Fitting a minibinder to MoaD2

How does a small protein grip a surface where oily side chains, charges and exposed backbone lie side by side? That is the problem posed by this site on molybdenum cofactor biosynthesis protein D2 (MoaD2, or thiamineS) from Nesterenkonia. Every structure and outcome here is computed, and none is measured.

Our target has this sequence: MSAETTVPDAGSTTTGAVTVRFYAGAAEAAGAEERQLPLSEGQGLDEFLSRLPELIAAPSLERVCSRSSFLVNGVRTKRETGALSPGDQLDVLPPFAGG

We start from this 88-residue minibinder: SLHNFVLAKMFSKKTVKLMRKVMNLIREVIKRDAPGASLEFQAGKRSLLAGIENVEEKVVEKIKRMVKGMGIPVAVMKFEPGDNFNNQ

Computed backbone of the complex, before any changes:
Amino acid sequence: MSAETTVPDAGSTTTGAVTVRFYAGAAEAAGAEERQLPLSEGQGLDEFLSRLPELIAAPSLERVCSRSSFLVNGVRTKRETGALSPGDQLDVLPPFAGG
Amino acid sequence: SLHNFVLAKMFSKKTVKLMRKVMNLIREVIKRDAPGASLEFQAGKRSLLAGIENVEEKVVEKIKRMVKGMGIPVAVMKFEPGDNFNNQ
Repeated sequence: MSAETTVPDAGSTTTGAVTVRFYAGAAEAAGAEERQLPLSEGQGLDEFLSRLPELIAAPSLERVCSRSSFLVNGVRTKRETGALSPGDQLDVLPPFAGG
Repeated sequence: SLHNFVLAKMFSKKTVKLMRKVMNLIREVIKRDAPGASLEFQAGKRSLLAGIENVEEKVVEKIKRMVKGMGIPVAVMKFEPGDNFNNQ
């Protein structure tokens, strides 16, 4: 296939959705256990997480996410290097108490 | 609304029982298939998070399949060396 798939930059700011599931104390901060949320094309995990408290009107989620671990489609994923694609599931796992 | 209130109470009681059952099932798998593993739980209102250290991925996948469809969301996370959930 010789079609050059360039960046889809024409007229779309939301190119799909991600399922975000919040566990334990993260669900309390989010006010929900699961949300379907819009995803910008090629959005990094850090960028998505930075938008998340405003997207769902849950300002306390910023602090919770800063201390949380993440799974993308069940795979442990670092905030700084991760990325999300349409249809992904993101699990937000708050910190354990250490024991 | 009263309708939503009644449903929330019903799920809370049933969910607690189910959560305990799920935790016990996970404990049994760990004891049998990964006896050297460390296991921790965090429970929310309607969800369970299990963190496991010193465990093979195939055991984690077995646990995920066993708890799938039991009526509550369960996340299972394998800790790697150097992971610190509470390292603040």

Names such as Y23 always mean target residues, while binder residues go by position. At the outset, the binder's L at 49 rests on L93, P94 and F96, its M at 77 lies against S69, L71, R76 and L93, and its D at 83 forms a salt bridge with R76. Each trial alters the best design so far, the template, and substitutions carry forward only when the template is replaced.

Trial 1 makes three substitutions: M to R at position 10, A to L at 75 and K to E at 78. The methionine has no lasting target contact, the alanine touches Y23, and the lysine grazes R76. The variant scores below the template. It has no reliable pose, so contacts cannot tell us why.

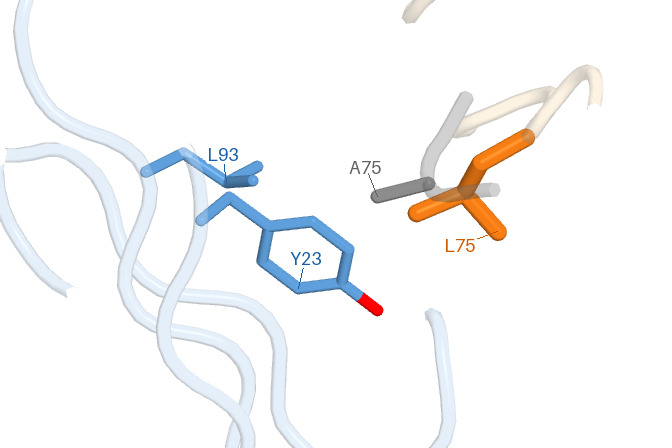
A to L at position 75 is shown near Y23 and L93, with the old side chain gray, the new one orange and target residues blue. In every panel, a dashed line is a polar contact in that particular model; the text goes by what most predictions agree on, which may be fewer bonds.

Trial 2 combines S to F at position 47, P to Y at 73 and K to E at 78. The old residues meet Y23, R21 and, faintly, R76, respectively. This set is predicted to bind worse, and the binder's placement is uncertain.

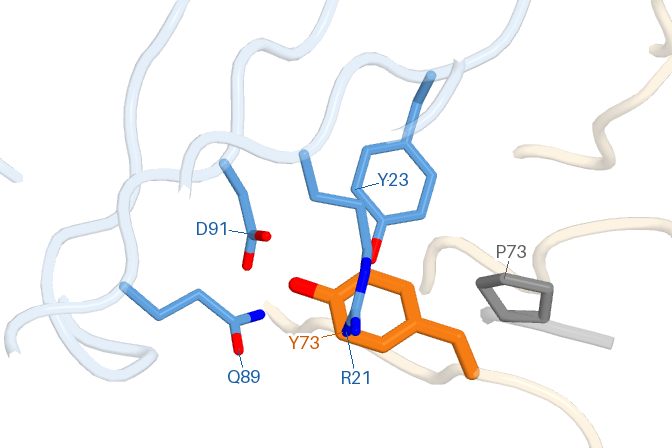
P to Y at position 73 is overlaid on the template's pose, near R21, Y23, Q89 and D91.

Trial 3 takes just M to R at position 10, which lacks a steady partner, and A to L at 75, beside Y23. It is inferior by the score, with no dependable pose. So the pair loses even without the substitution at 78.

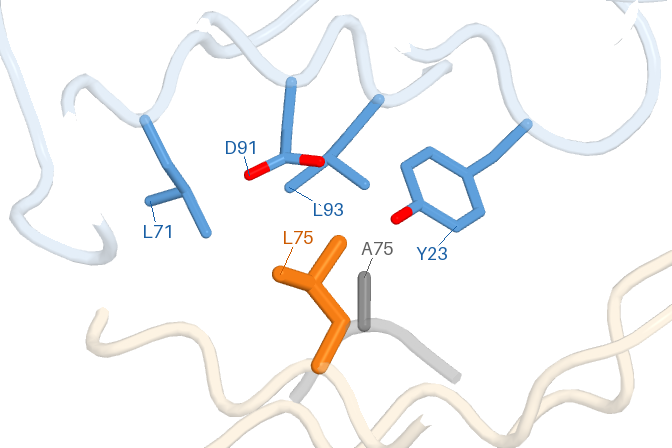
A to L at position 75 appears with Y23, L71, D91 and L93.

Trial 4 joins M to R at position 10 with P to E at 73, the loop residue resting on R21. The pair is predicted to be harmful. Glutamate could in principle attract that arginine, but no trustworthy pose emerges.

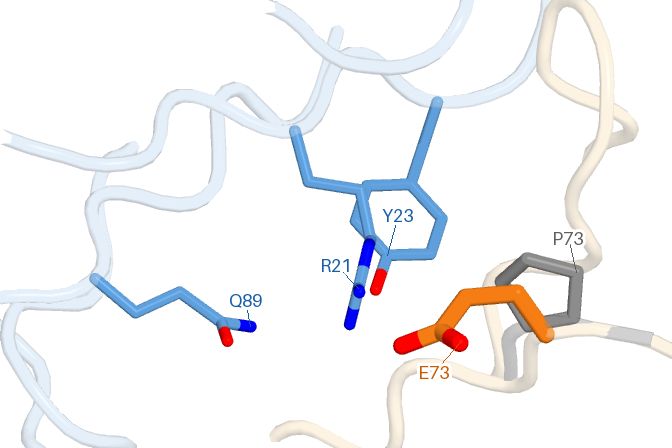
P to E at position 73 is overlaid on the template's pose, near R21, Y23 and Q89.

Trial 5 pairs M to R at position 10 with N to S at 84, in a loop. Neither old residue steadily touches the target. The result scores below the template, and its placement is too uncertain to explain that.

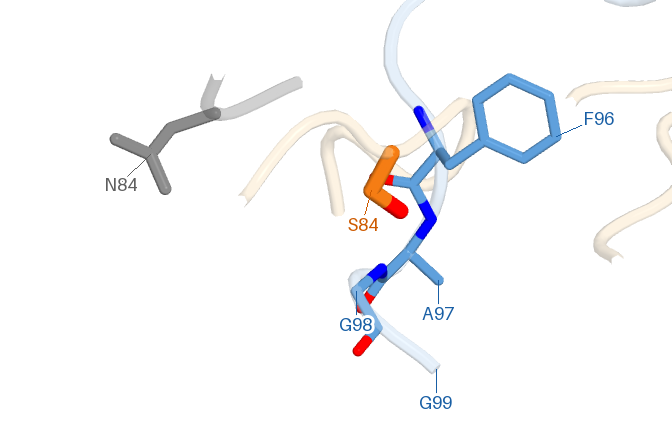
N to S at position 84 is overlaid on the template's pose, near F96 through G99.

Trial 6 changes K to I at position 9 and M to R at 10, first-strand neighbours without lasting target contacts. This design scores far above the template and replaces it. The arginine lies against Y23 and the like-charged R21, and hydrogen bonds to the backbone of F22 and E33. Position 6 now reaches F96 and position 8 reaches Y23 and L93, while positions 46, 75 and 79 give up contacts. The isoleucine only brushes Y23, but its branched side chain favors strands and may help seat this one. Neither substitution is tested alone.

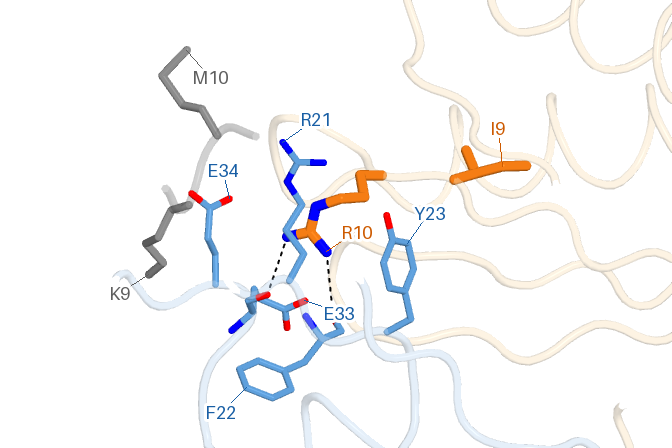
M to R at position 10 and K to I at 9 appear near R21, F22, Y23 and E33, with the old binder overlaid on the new pose.

Trial 7 makes Q to M at position 42 and L to Y at 49. The glutamine touches F96 and hydrogen bonds to the P95 backbone, and the leucine nestles among Y23, A24, L93, P94 and F96. Predicted binding is far worse. The methionine meets A24, P94 and F96 but cannot donate that bond, and the tyrosine keeps only Y23 and L93. The binder shifts and position 8 loses its contacts, perhaps because the ring is too bulky.

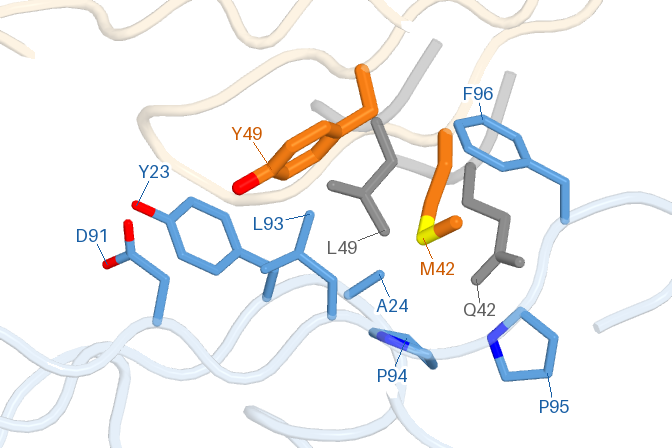
L to Y at position 49 and Q to M at 42 appear with Y23, A24 and L93 through F96.

Trial 8 alters loops, with G to A at position 44, which skims A24, and N to P at 87, which has no steady partner. It is far inferior by the score. The alanine settles on A24 and the proline on P95, yet the arginine at 10 loses its hydrogen bonds to the target backbone. Stiffer loops may disturb the fit elsewhere.

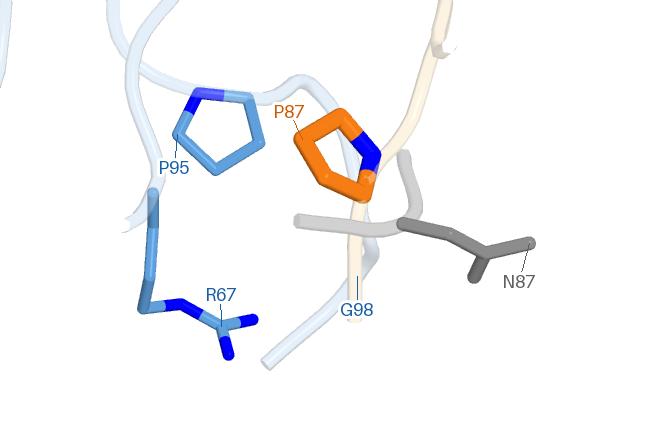
N to P at position 87 is drawn with R67, P95 and G98.

Trial 9 brings A to S at position 8, which sits on Y23 and L93, and D to L at 83, the salt bridge partner of R76. The variant scores far below the template and cannot be placed reliably. A hydroxyl on an oily patch or the missing charge could be responsible.

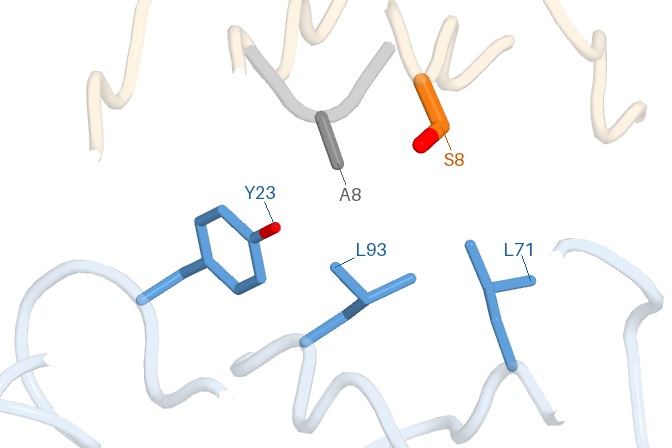
A to S at position 8 is drawn with Y23, L71 and L93.

Trial 10 makes A to I at position 75, F to W at 79 and F to M at 85. The alanine grazes L71, and the phenylalanines lean on R76 and F96, respectively. Together these are predicted to be harmful. The isoleucine engages L71, but the tryptophan hardly reaches R76, and the methionine trades F96 for P95. Lost aromatic packing may outweigh the gain.

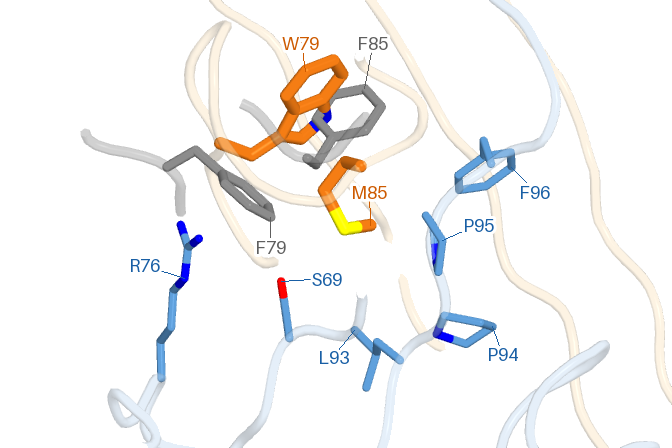
F to M at position 85 and F to W at 79 appear with S69, R76 and L93 through F96.

Trial 11 changes R to E at position 10, the residue bonded to the F22 and E33 backbone, and K to Y at 45, which brushes E33. It is predicted to bind far worse, with no credible pose. Glutamate cannot donate those bonds and might be repelled by E33, though the tyrosine could also contribute.

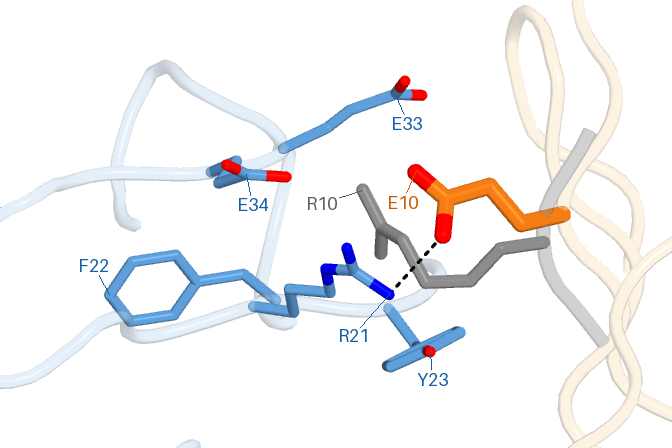
R to E at position 10 is shown with R21, F22, Y23, E33 and E34.

Trial 12 makes R to M at position 10, replacing that same arginine, and K to Q at 78, whose backbone hydrogen bonds to R76. It scores far below the template. The bond at 78 survives, but the methionine finds no steady partner and positions 6 and 8 let go, despite new contacts at 64 and 75. In this setting, the first strand seems to lose its seat.

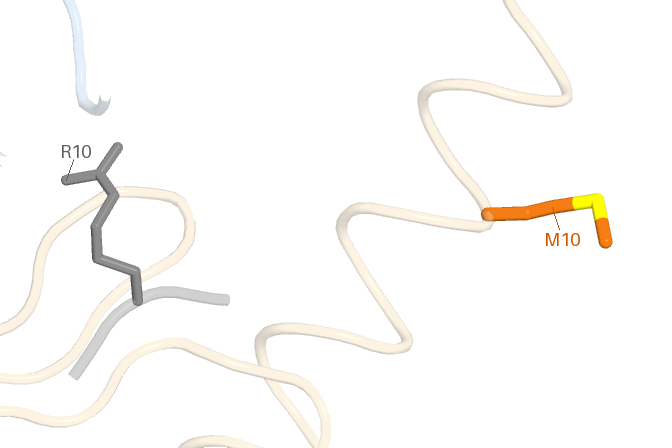
R to M at position 10 is shown with the old binder overlaid on the new pose and no target residue close enough to draw.

Trial 13 stays on that strand, with A to K at position 8, over Y23 and L93, and R to H at 10, against R21 and Y23. The pair is predicted to be very harmful, and the pose is unresolved. Lysine is plausibly too long and too charged for the alanine's spot, though its effect is not isolated.

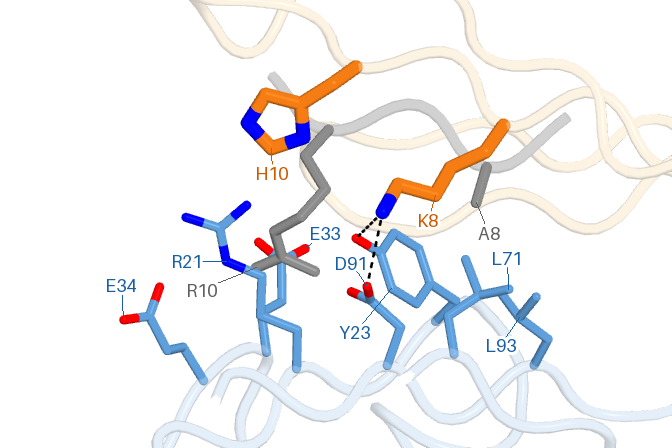
R to H at position 10 and A to K at 8 appear with R21, Y23, E33, L71 and L93.

Trial 14 makes G to K at position 51, which skims F96, and K to E at 78, bonded through its backbone to R76. The design is superior by the score and becomes the template. The new lysine lies against F96 and position 42 gains a hydrogen bond to the G25 backbone, while position 79 leaves R76. The glutamate keeps the backbone bond. Better cover for the F96 ring or a friendlier charge near R76 could explain the gain.

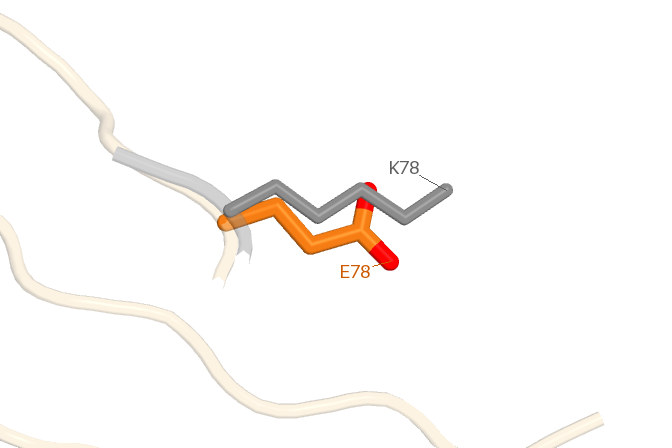
K to E at position 78 is shown with no target residue close enough to draw.

Trial 15 introduces E to L at position 40, which rests on F96, and G to L at 44, which grazes A24. The variant scores far below the template and has no reliable placement. Both trials that replace this glycine fare badly, hinting that the loop needs its flexibility, though neither changes it alone.

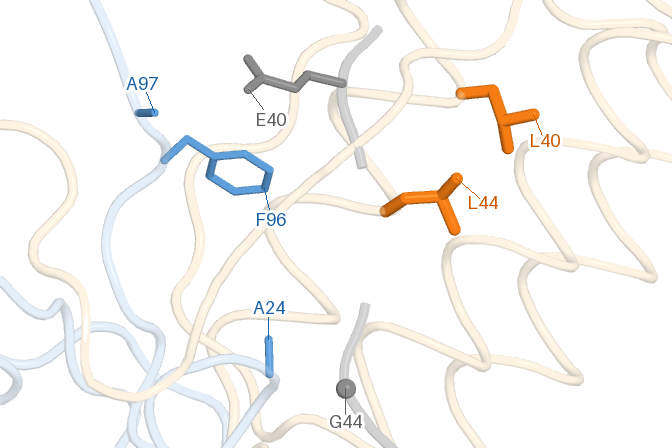
E to L at position 40 and G to L at 44 are overlaid on the template's pose, near A24, F96 and A97.

Trial 16 makes E to D at position 40, on F96, and S to A at 47, which touches Y23 and hydrogen bonds to the A24 backbone. This is predicted to bind far worse. Both new residues keep their aromatic partners, but the serine's bond is gone, as are those from position 42 to G25 and P95. The small hydroxyl may help hold the binder in register.

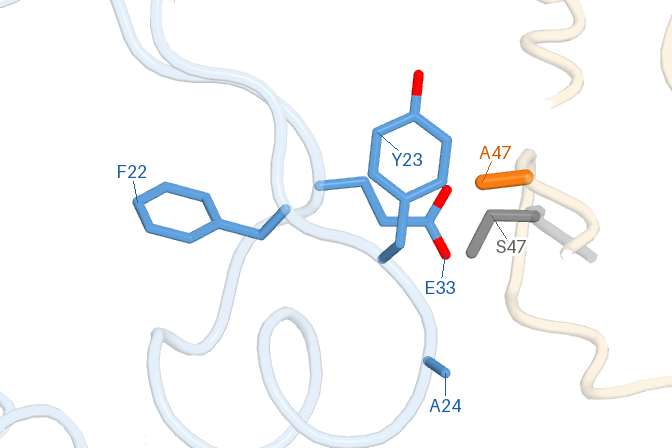
S to A at position 47 is drawn with F22, Y23, A24 and E33.

Trial 17 combines R to M at position 10, A to V at 43 and A to L at 75. The arginine touches R21 and Y23 and bonds to the F22 and E33 backbone, while the alanines graze A24 and L71, respectively. The design scores above the template and takes its place. This time the methionine lies against R21, Y23 and E33. The leucine reaches L71 and D91, the valine only brushes A24, and the bond to G25 disappears. Added packing and relief of the like charge near R21 may repay the lost hydrogen bonds. The substitutions at 10 and 75 both appear in earlier losing trials, so their value seems to depend on the surrounding sequence.

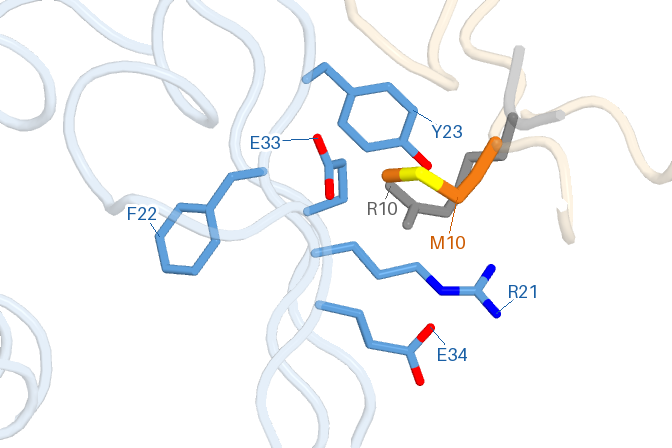
R to M at position 10 is shown with R21, F22, Y23, E33 and E34.

That design is the best overall, and is predicted to bind far better than the start, with a confidently modelled interface. It carries K to I at position 9, A to V at 43, G to K at 51, A to L at 75 and K to E at 78, with methionine back at 10.

Its sequence is: SLHNFVLAIMFSKKTVKLMRKVMNLIREVIKRDAPGASLEFQVGKRSLLAKIENVEEKVVEKIKRMVKGMGIPVLVMEFEPGDNFNNQ

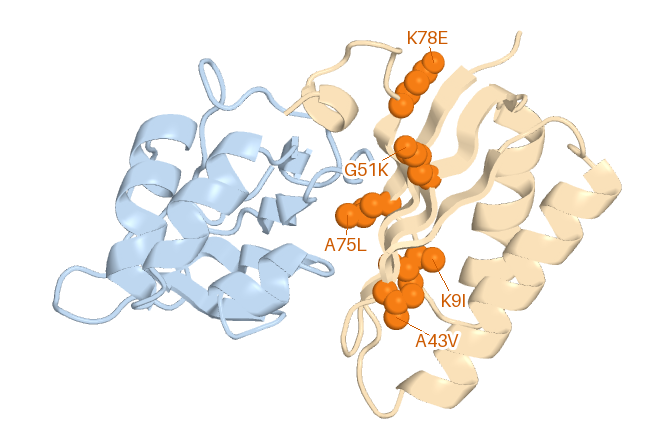
The final complex shows the target in pale blue, the binder in pale orange and side chains that differ from the start as orange spheres.

So what does this target want? The predictions favor strands that cover Y23, L71, L93 and F96 with well-sized nonpolar side chains: valine at 6, a small alanine at 8, leucines at 49 and 75, and methionine at 77, with a strand-forming isoleucine at 9. Around F96, they favor long side chains at 40 and 51 and phenylalanine at 85. Position 10 can take arginine or methionine, depending on context. On the polar side, glutamine at 42 and serine at 47 bond to the target backbone, arginine at 46 pairs with E33 and E34, and aspartate at 83 and the backbone at 78 hold R76.

The predictions disfavor designs with a polar residue at 8, an acid at 10, a bulky ring at 49, a replacement for glycine at 44, or those polar anchors removed. Since substitutions always come in groups here, each of these cautions is an inference.